# Minibinder design against a bacterial metal-binding protein

Target, a metal-binding protein from bacteria: MNLLLRWASSLSLLLILSAGPVSAQSSSTAATAASAHVVVHKSPTCGCCTKWVEHLRSNGFTVEVHDEADVAPSKRRLGVPAPMASCHTAEVGGYFVEGHVPAADIRRLLTQRPAIRGLAVPGMPAGSPGMELPDGRVAPYTVHQVDGDGTVSDFARHGQ

Starting binder: ENNYSQEARFQFMELEWLEELVKYAKSIEELIKTIKYFYEQLEAFVKTASKVFSKDEIEVISFSFLEVEKLIEKKMKKLKKQQ

Here is the predicted structure of the unmutated complex.
Amino acid sequence: MNLLLRWASSLSLLLILSAGPVSAQSSSTAATAASAHVVVHKSPTCGCCTKWVEHLRSNGFTVEVHDEADVAPSKRRLGVPAPMASCHTAEVGGYFVEGHVPAADIRRLLTQRPAIRGLAVPGMPAGSPGMELPDGRVAPYTVHQVDGDGTVSDFARHGQ
Amino acid sequence: ENNYSQEARFQFMELEWLEELVKYAKSIEELIKTIKYFYEQLEAFVKTASKVFSKDEIEVISFSFLEVEKLIEKKMKKLKKQQ
Repeated sequence: MNLLLRWASSLSLLLILSAGPVSAQSSSTAATAASAHVVVHKSPTCGCCTKWVEHLRSNGFTVEVHDEADVAPSKRRLGVPAPMASCHTAEVGGYFVEGHVPAADIRRLLTQRPAIRGLAVPGMPAGSPGMELPDGRVAPYTVHQVDGDGTVSDFARHGQ
Repeated sequence: ENNYSQEARFQFMELEWLEELVKYAKSIEELIKTIKYFYEQLEAFVKTASKVFSKDEIEVISFSFLEVEKLIEKKMKKLKKQQ
């Protein structure tokens, strides 16, 4: 029996093992860590946008803020449909996030990774994150998902 | 007449939300937090408005800030009477 032939066979087996489980685990972990970084485009005059940024940071996201006098070019670049527009637009994990989307919905988005463009909360619903009311009331609103073809459907519902 | 930019429309919506914060404040402590936030927004507006808004938009938004300030004064008087 040749010891060199057994050693060569053991090398091939080690390469197979290192490619499988480590790749899958490392890819998932690295994508999750990179996906926790949010880039936000907002007007310098938008205070509720700043409160939403604080909401994200308090929920474990890192946030890079870009103050822009006109946010429309960033919305167009990200593919945000005009009817979905809000006071700020963000990008995270290859998705757009338009408006006052709750951090928990963003985390579900990043965990599930559906084949969509992004999420949107149009306008500025009273009681949404960054728009809190003193009495804790949350006006009814929908977090929309926007598909690759621009089709809009529900992702989550909030409020009463 | 109302050829307002998207940014101006969102600014009006934020000022409407500030009015609700004032209206529904339950205590002097809550109103003080709202007052601090209000003046932070007014300061940001004064510093950057010429980069974001037209002259006509600045005039209308400035008037809306003054109306919220009047509501704050009225609400503070009301809450102090309740102490």

All structures and outcomes here are computed by a model, not measured in an experiment.

## The helices and the target's T45 and M131–P134 loops

When E7→F + K26→R + A44→D is introduced into the starting design, predicted binding is greatly weakened. In helix 1, F7 removes a like charge near target D70 but only grazes target S43 and T45. Loop residue R26 gains a hydrogen bond to the target P134 backbone, and D44 in helix 2 presses against target T45. Binder Q11 loses its hydrogen bond to that threonine and binder E14 its packing on target G47 and C48, suggesting a disturbed fit.

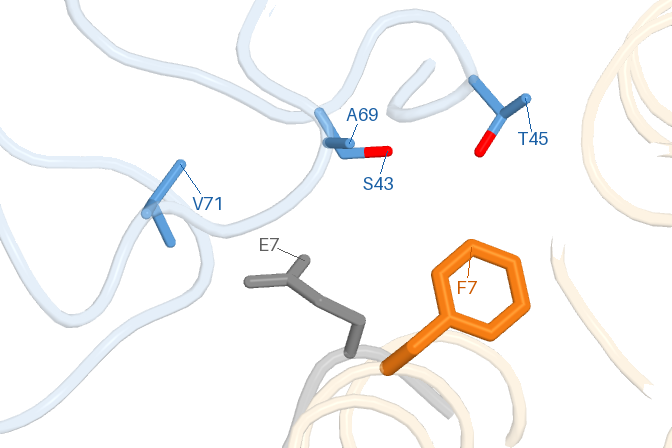
E7→F near target S43, T45, A69 and V71, with the old side chain gray, the new one orange and the target blue. Each close-up shows one of several predicted models, with close polar atoms joined by dashes; only those that persist from model to model count as bonds in the text.

Of the starting design and the W17→Y + L21→M + Q41→N + S50→K mutant, the better predicted binder is the mutant. W17 in helix 1 lay against target C48, K51 and M131, bonding to the M131 and E132 backbone. Y17 lies along target M131–L133, keeps the E132 bond and adds one to target K51, so a ring with a polar tip seems to suit this spot. N41 shifts a backbone hydrogen bond from target T45 to G47, M21 loosens against target P134, and K50 makes no lasting contact. Credit cannot be divided, and all four edits carry forward into the template for further mutants.

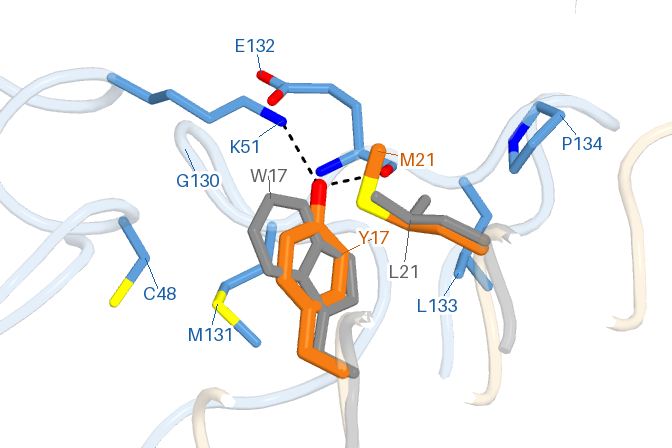
W17→Y and L21→M beside target C48, K51 and G130–P134.

For E7→A + Q11→P + E20→Q + Y37→N, the model expects binding to fall sharply, and cannot place the binder reliably. The edits remove side chains that hydrogen-bonded to target T45 (Q11), formed a salt bridge with target R137 (E20) and covered target G47 and K51 (Y37). Proline may also distort helix 1.

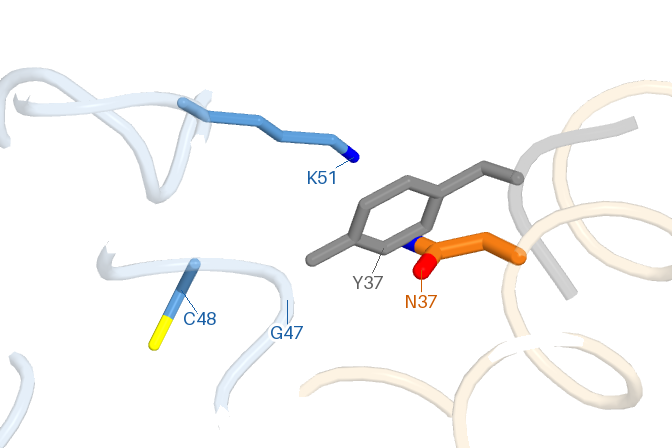
Y37→N beside target G47, C48 and K51.

With Y17→D + Y24→L + V52→F, predicted binding is much weaker and the docking uncertain. Aspartate lacks the ring that lay along target M131–L133 and brings negative charge toward target E132. Y24 had rested on target D135, while F52 may be too bulky for valine's place against target P44 and A69.

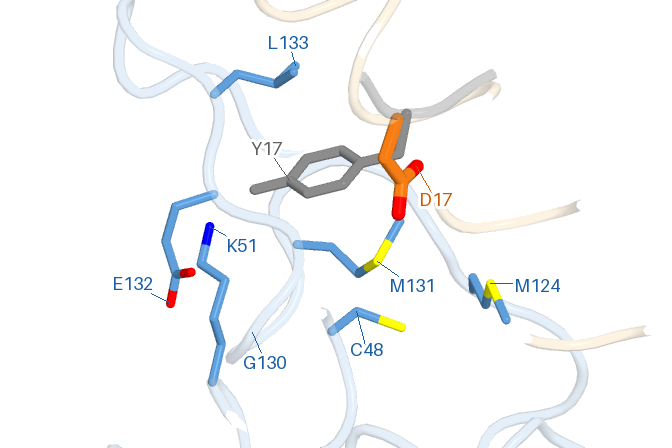
Y17→D, overlaid on the template's pose, near target K51 and G130–L133.

Between the template and M13→N + Y17→Q + M21→Y, the model strongly prefers the template and finds no clear pose for the mutant. M13 packed against target G123 and M124, and Y21 adds bulk where contact was light. N13 and Q17 can form hydrogen bonds but probably supply too little nonpolar surface.

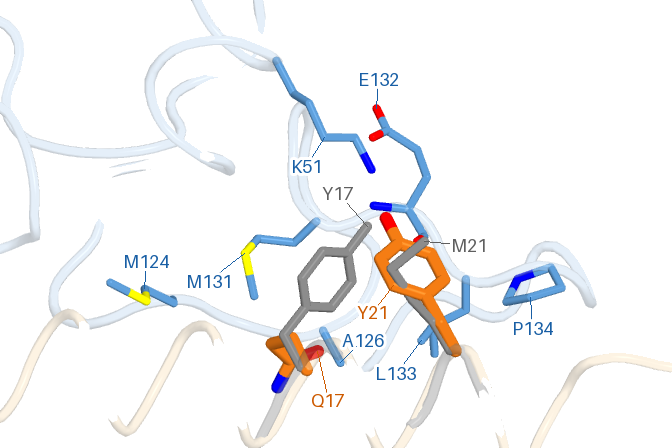
Y17→Q and M21→Y, overlaid on the template's pose, near target K51 and M131–P134.

## Around target G47, K51 and the neighbouring loops

For E7→K + Y37→F + A49→G, binding is expected to rise. K7 replaces an acid near target D70, plausibly relieving repulsion, and hydrogen-bonds to the target A69 backbone instead of V71. In helix 2, F37 gives up the bond to the target C48 backbone but still covers target G47 and K51, so the hydroxyl appears dispensable. G49 brushes target T45, which binder V52 now packs against too. No edit is tested alone, and the mutant becomes the template.

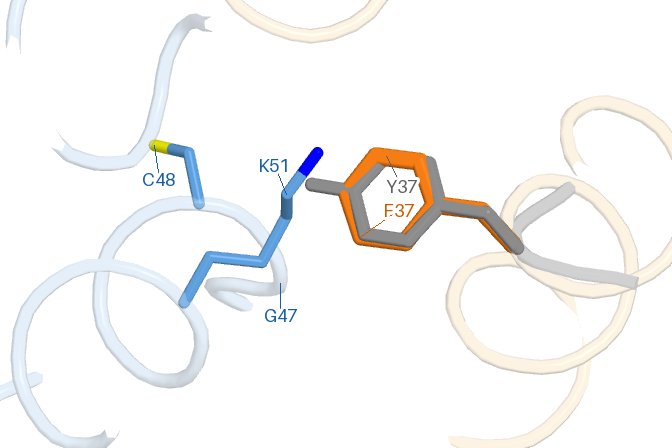
Y37→F beside target G47, C48 and K51.

When M21→I + A25→F + F37→V enters this template, predicted binding drops steeply, with no dependable pose. M21 and A25 only skimmed the target around P134. The clearer suspect is V37, probably too short to cover target G47 and K51, though the bulky F25 could also interfere.

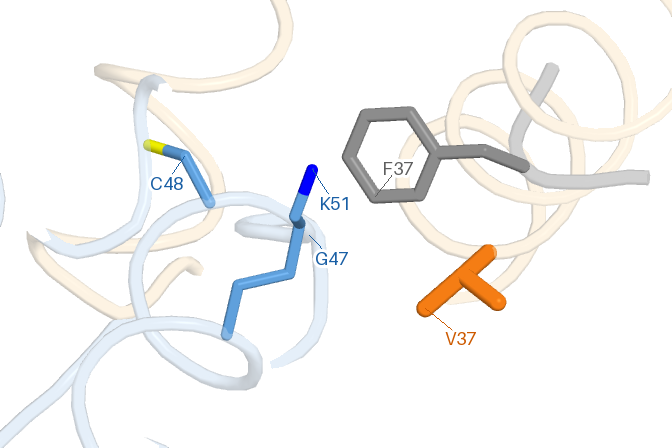
F37→V, overlaid on the template's pose, near target G47, C48 and K51.

Of the template and Y17→F + E30→D + F53→A, the template is predicted to bind far better. F17 keeps the packing on target M131–L133 but loses the hydrogen bonds to target K51 and E132. A53, in the loop after helix 2, lets go of target T45, and binder E20 loses its salt bridge. Gains, including D30 against target P134 and a salt bridge from binder E40 to target K51, do not compensate. The tyrosine hydroxyl, the F53 ring or both likely matter.

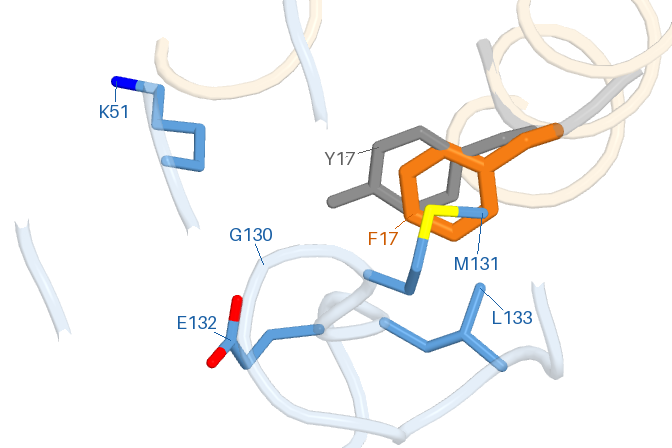
Y17→F beside target K51 and G130–L133.

For Y17→D + F45→L + T48→Y, the model expects a large fall and leaves the binder's position unresolved. Aspartate again removes the ring at 17. In helix 2, F45 had only a glancing contact with target T45, while Y48 may crowd target P44, where threonine fitted.

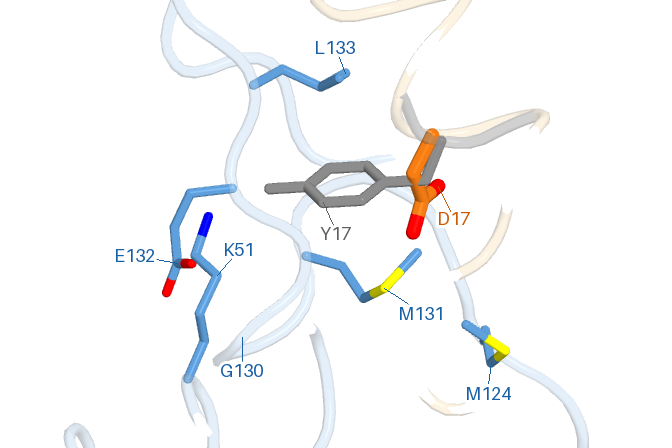
Y17→D, overlaid on the template's pose, near target K51 and G130–L133.

## Along helix 1 and across to helix 2

When N2→K + Q6→S + E20→L + M21→L is introduced, predicted binding is essentially unchanged, and the template stays. Neither K2 nor S6 holds a contact. L20 trades the salt bridge with target R137 for packing on target L133, and L21 sits more firmly on target P134, while binder K7 loses its backbone bond. Nonpolar contact may offset the lost polar ones at this edge.

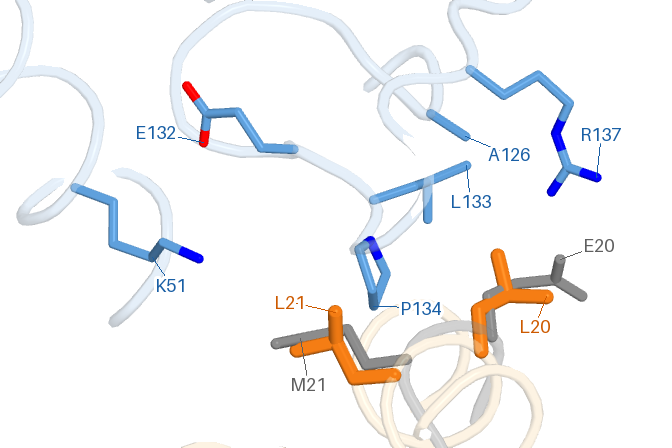
E20→L and M21→L near target L133, P134 and R137.

Against F10→L + E14→Q + Y17→F + F37→M, the template is by far the better predicted binder, and the mutant's placement is unreliable. F10 spread over target A85–C87 and M124, and E14 hydrogen-bonded to the target G47 and C48 backbone. These conservative-looking edits remove the rings at 10 and 37, the charge at 14 and the hydroxyl at 17, and any could be responsible.

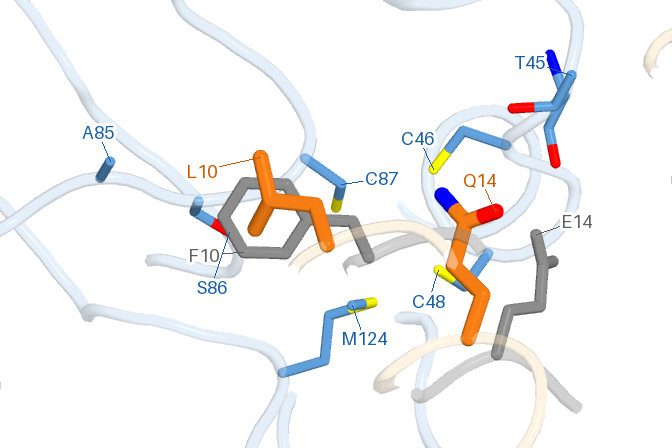
F10→L and E14→Q near target T45, C48, A85–C87 and M124.

For Y24→E + F45→L + F53→L, expected binding falls a long way. E24 gains a salt bridge with target R137 and packing on P134, but sits near the like-charged target D135. L45 still just brushes target T45. L53 loses that threonine, as do binder Q11 and V52, and binder K7 loses its bond to target A69. A loosened grip around target T45 may outweigh the new bridge.

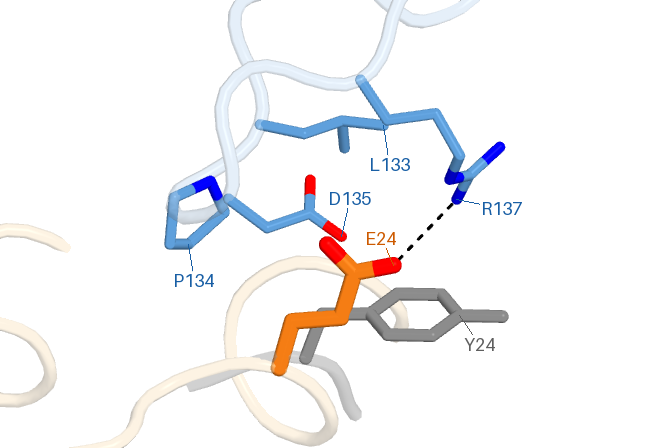
Y24→E beside target L133, P134, D135 and R137.

## Around the target's P44–C48 stretch

Introducing E30→F + F37→N + T48→S + V52→H greatly weakens predicted binding and leaves no trustworthy pose. E30 was peripheral, but N37 removes the ring over target G47 and K51. S48 drops a methyl group beside target P44, and H52 puts a larger, polar group against target P44, T45 and A69. Nonpolar packing probably suffers along helix 2.

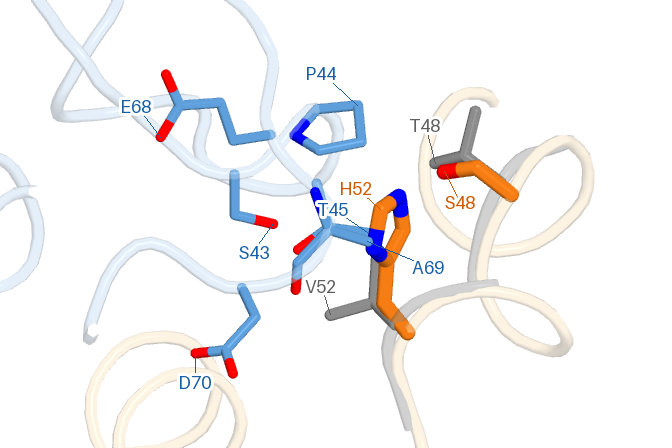
V52→H and T48→S, overlaid on the template's pose, near target S43–T45 and E68–D70.

Of the template and F10→D + E14→D + V52→T + F53→S, the model favors the template by a wide margin, with the mutant's docking in doubt. D10 places a charge where a ring met target C87 and M124, and D14 may fall short of the target G47–C48 backbone. T52 and S53 make the surface facing target P44 and T45 more polar.

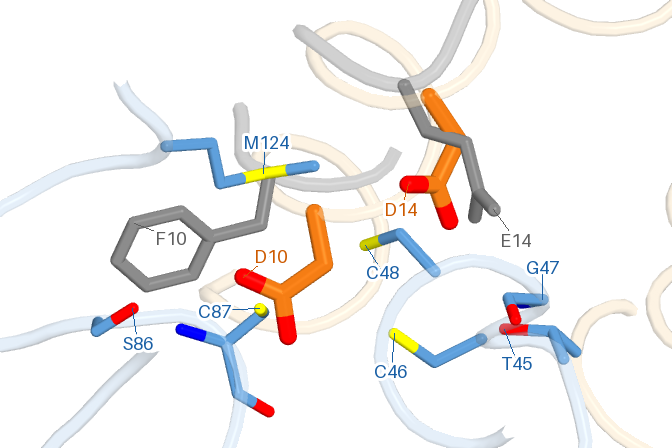
F10→D and E14→D, overlaid on the template's pose, near target T45–C48, S86, C87 and M124.

For E14→H + Y17→F + A44→V + F53→I, the model expects much weaker binding and settles on no convincing arrangement. Histidine is unlikely to reproduce glutamate's bonds to the target G47–C48 backbone, and F17 lacks the hydroxyl. Beside target T45, V44 adds bulk and I53 removes a ring.

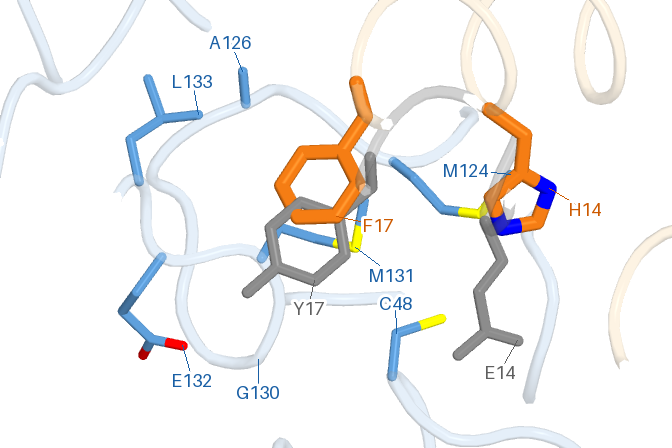
Y17→F and E14→H near target C48, M124 and G130–L133.

When Q11→R + E14→D + N41→L + A44→D is introduced, predicted binding weakens drastically and the pose becomes uncertain. Q11, E14 and N41 supplied hydrogen bonds to target T45, G47 and C48. R11 is longer, D14 is shorter and L41 has no polar group, so that network probably breaks. D44 adds a charge beside it.

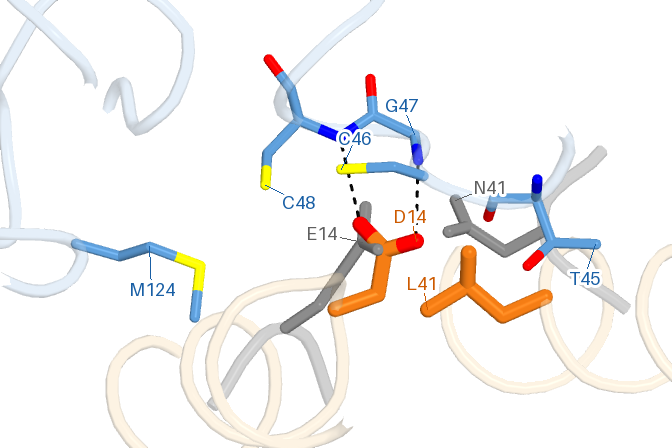
E14→D and N41→L near target T45–C48 and M124.

Between the template and K7→E + F10→E + F37→Y + V52→N, the template is the far stronger predicted binder, and the mutant has no well-defined placement. E7 restores the acid near target D70, but both it and Y37 appeared in earlier designs that docked. Suspicion therefore falls on E10 and N52, polar replacements for side chains that packed on target M124 and P44, respectively.

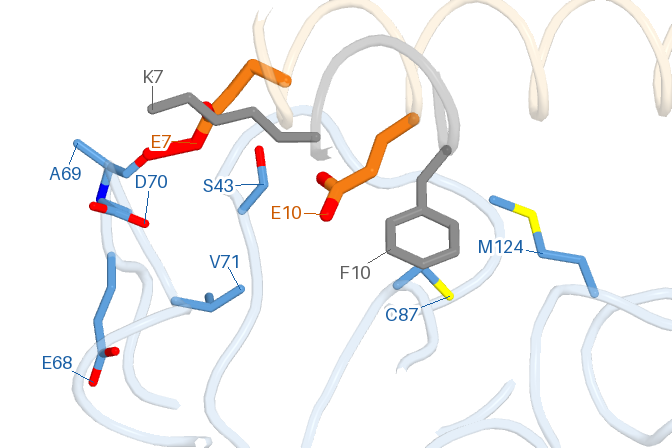
F10→E and K7→E near target A69–V71, C87 and M124.

## What the target wants

The best design carries E7→K + W17→Y + L21→M + Y37→F + Q41→N + A49→G + S50→K. It is predicted to bind far better than the start, with a confidently modelled interface.

Final binder: ENNYSQKARFQFMELEYLEEMVKYAKSIEELIKTIKFFYENLEAFVKTGKKVFSKDEIEVISFSFLEVEKLIEKKMKKLKKQQ

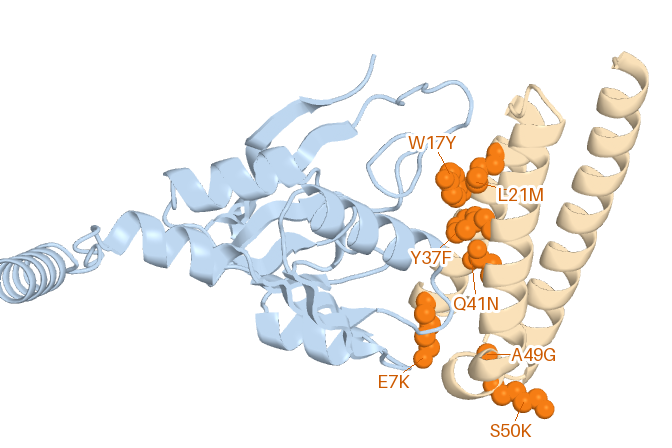
The final complex, with the target pale blue, the binder pale orange and side chains that differ from the start as orange spheres.

Since edits always came in groups, preferences at single positions are inferences. On helix 1, the predictions favor nonpolar packing from F10 and M13 around target M124, and a hydrogen-bonding ring at 17, preferably tyrosine, between target K51 and M131–L133. They favor glutamate at 14 for the target G47–C48 backbone, glutamine at 11 for target T45, and lysine over an acid at 7, near target D70.

On helix 2 and the following loop, they favor an aromatic ring at 37 over target G47 and K51, a small amide at 41, compact T48 and V52 against target P44, and F53 on target T45. Positions 20 and 21 appear more tolerant and accept leucine.

The predictions argue against charged or small polar residues at 10 and 17, shortening E14, losing the rings at 37 or 53, and placing bulky or polar groups at 52. New contacts at the edge do not appear to repay losses around target T45–C48 and K51.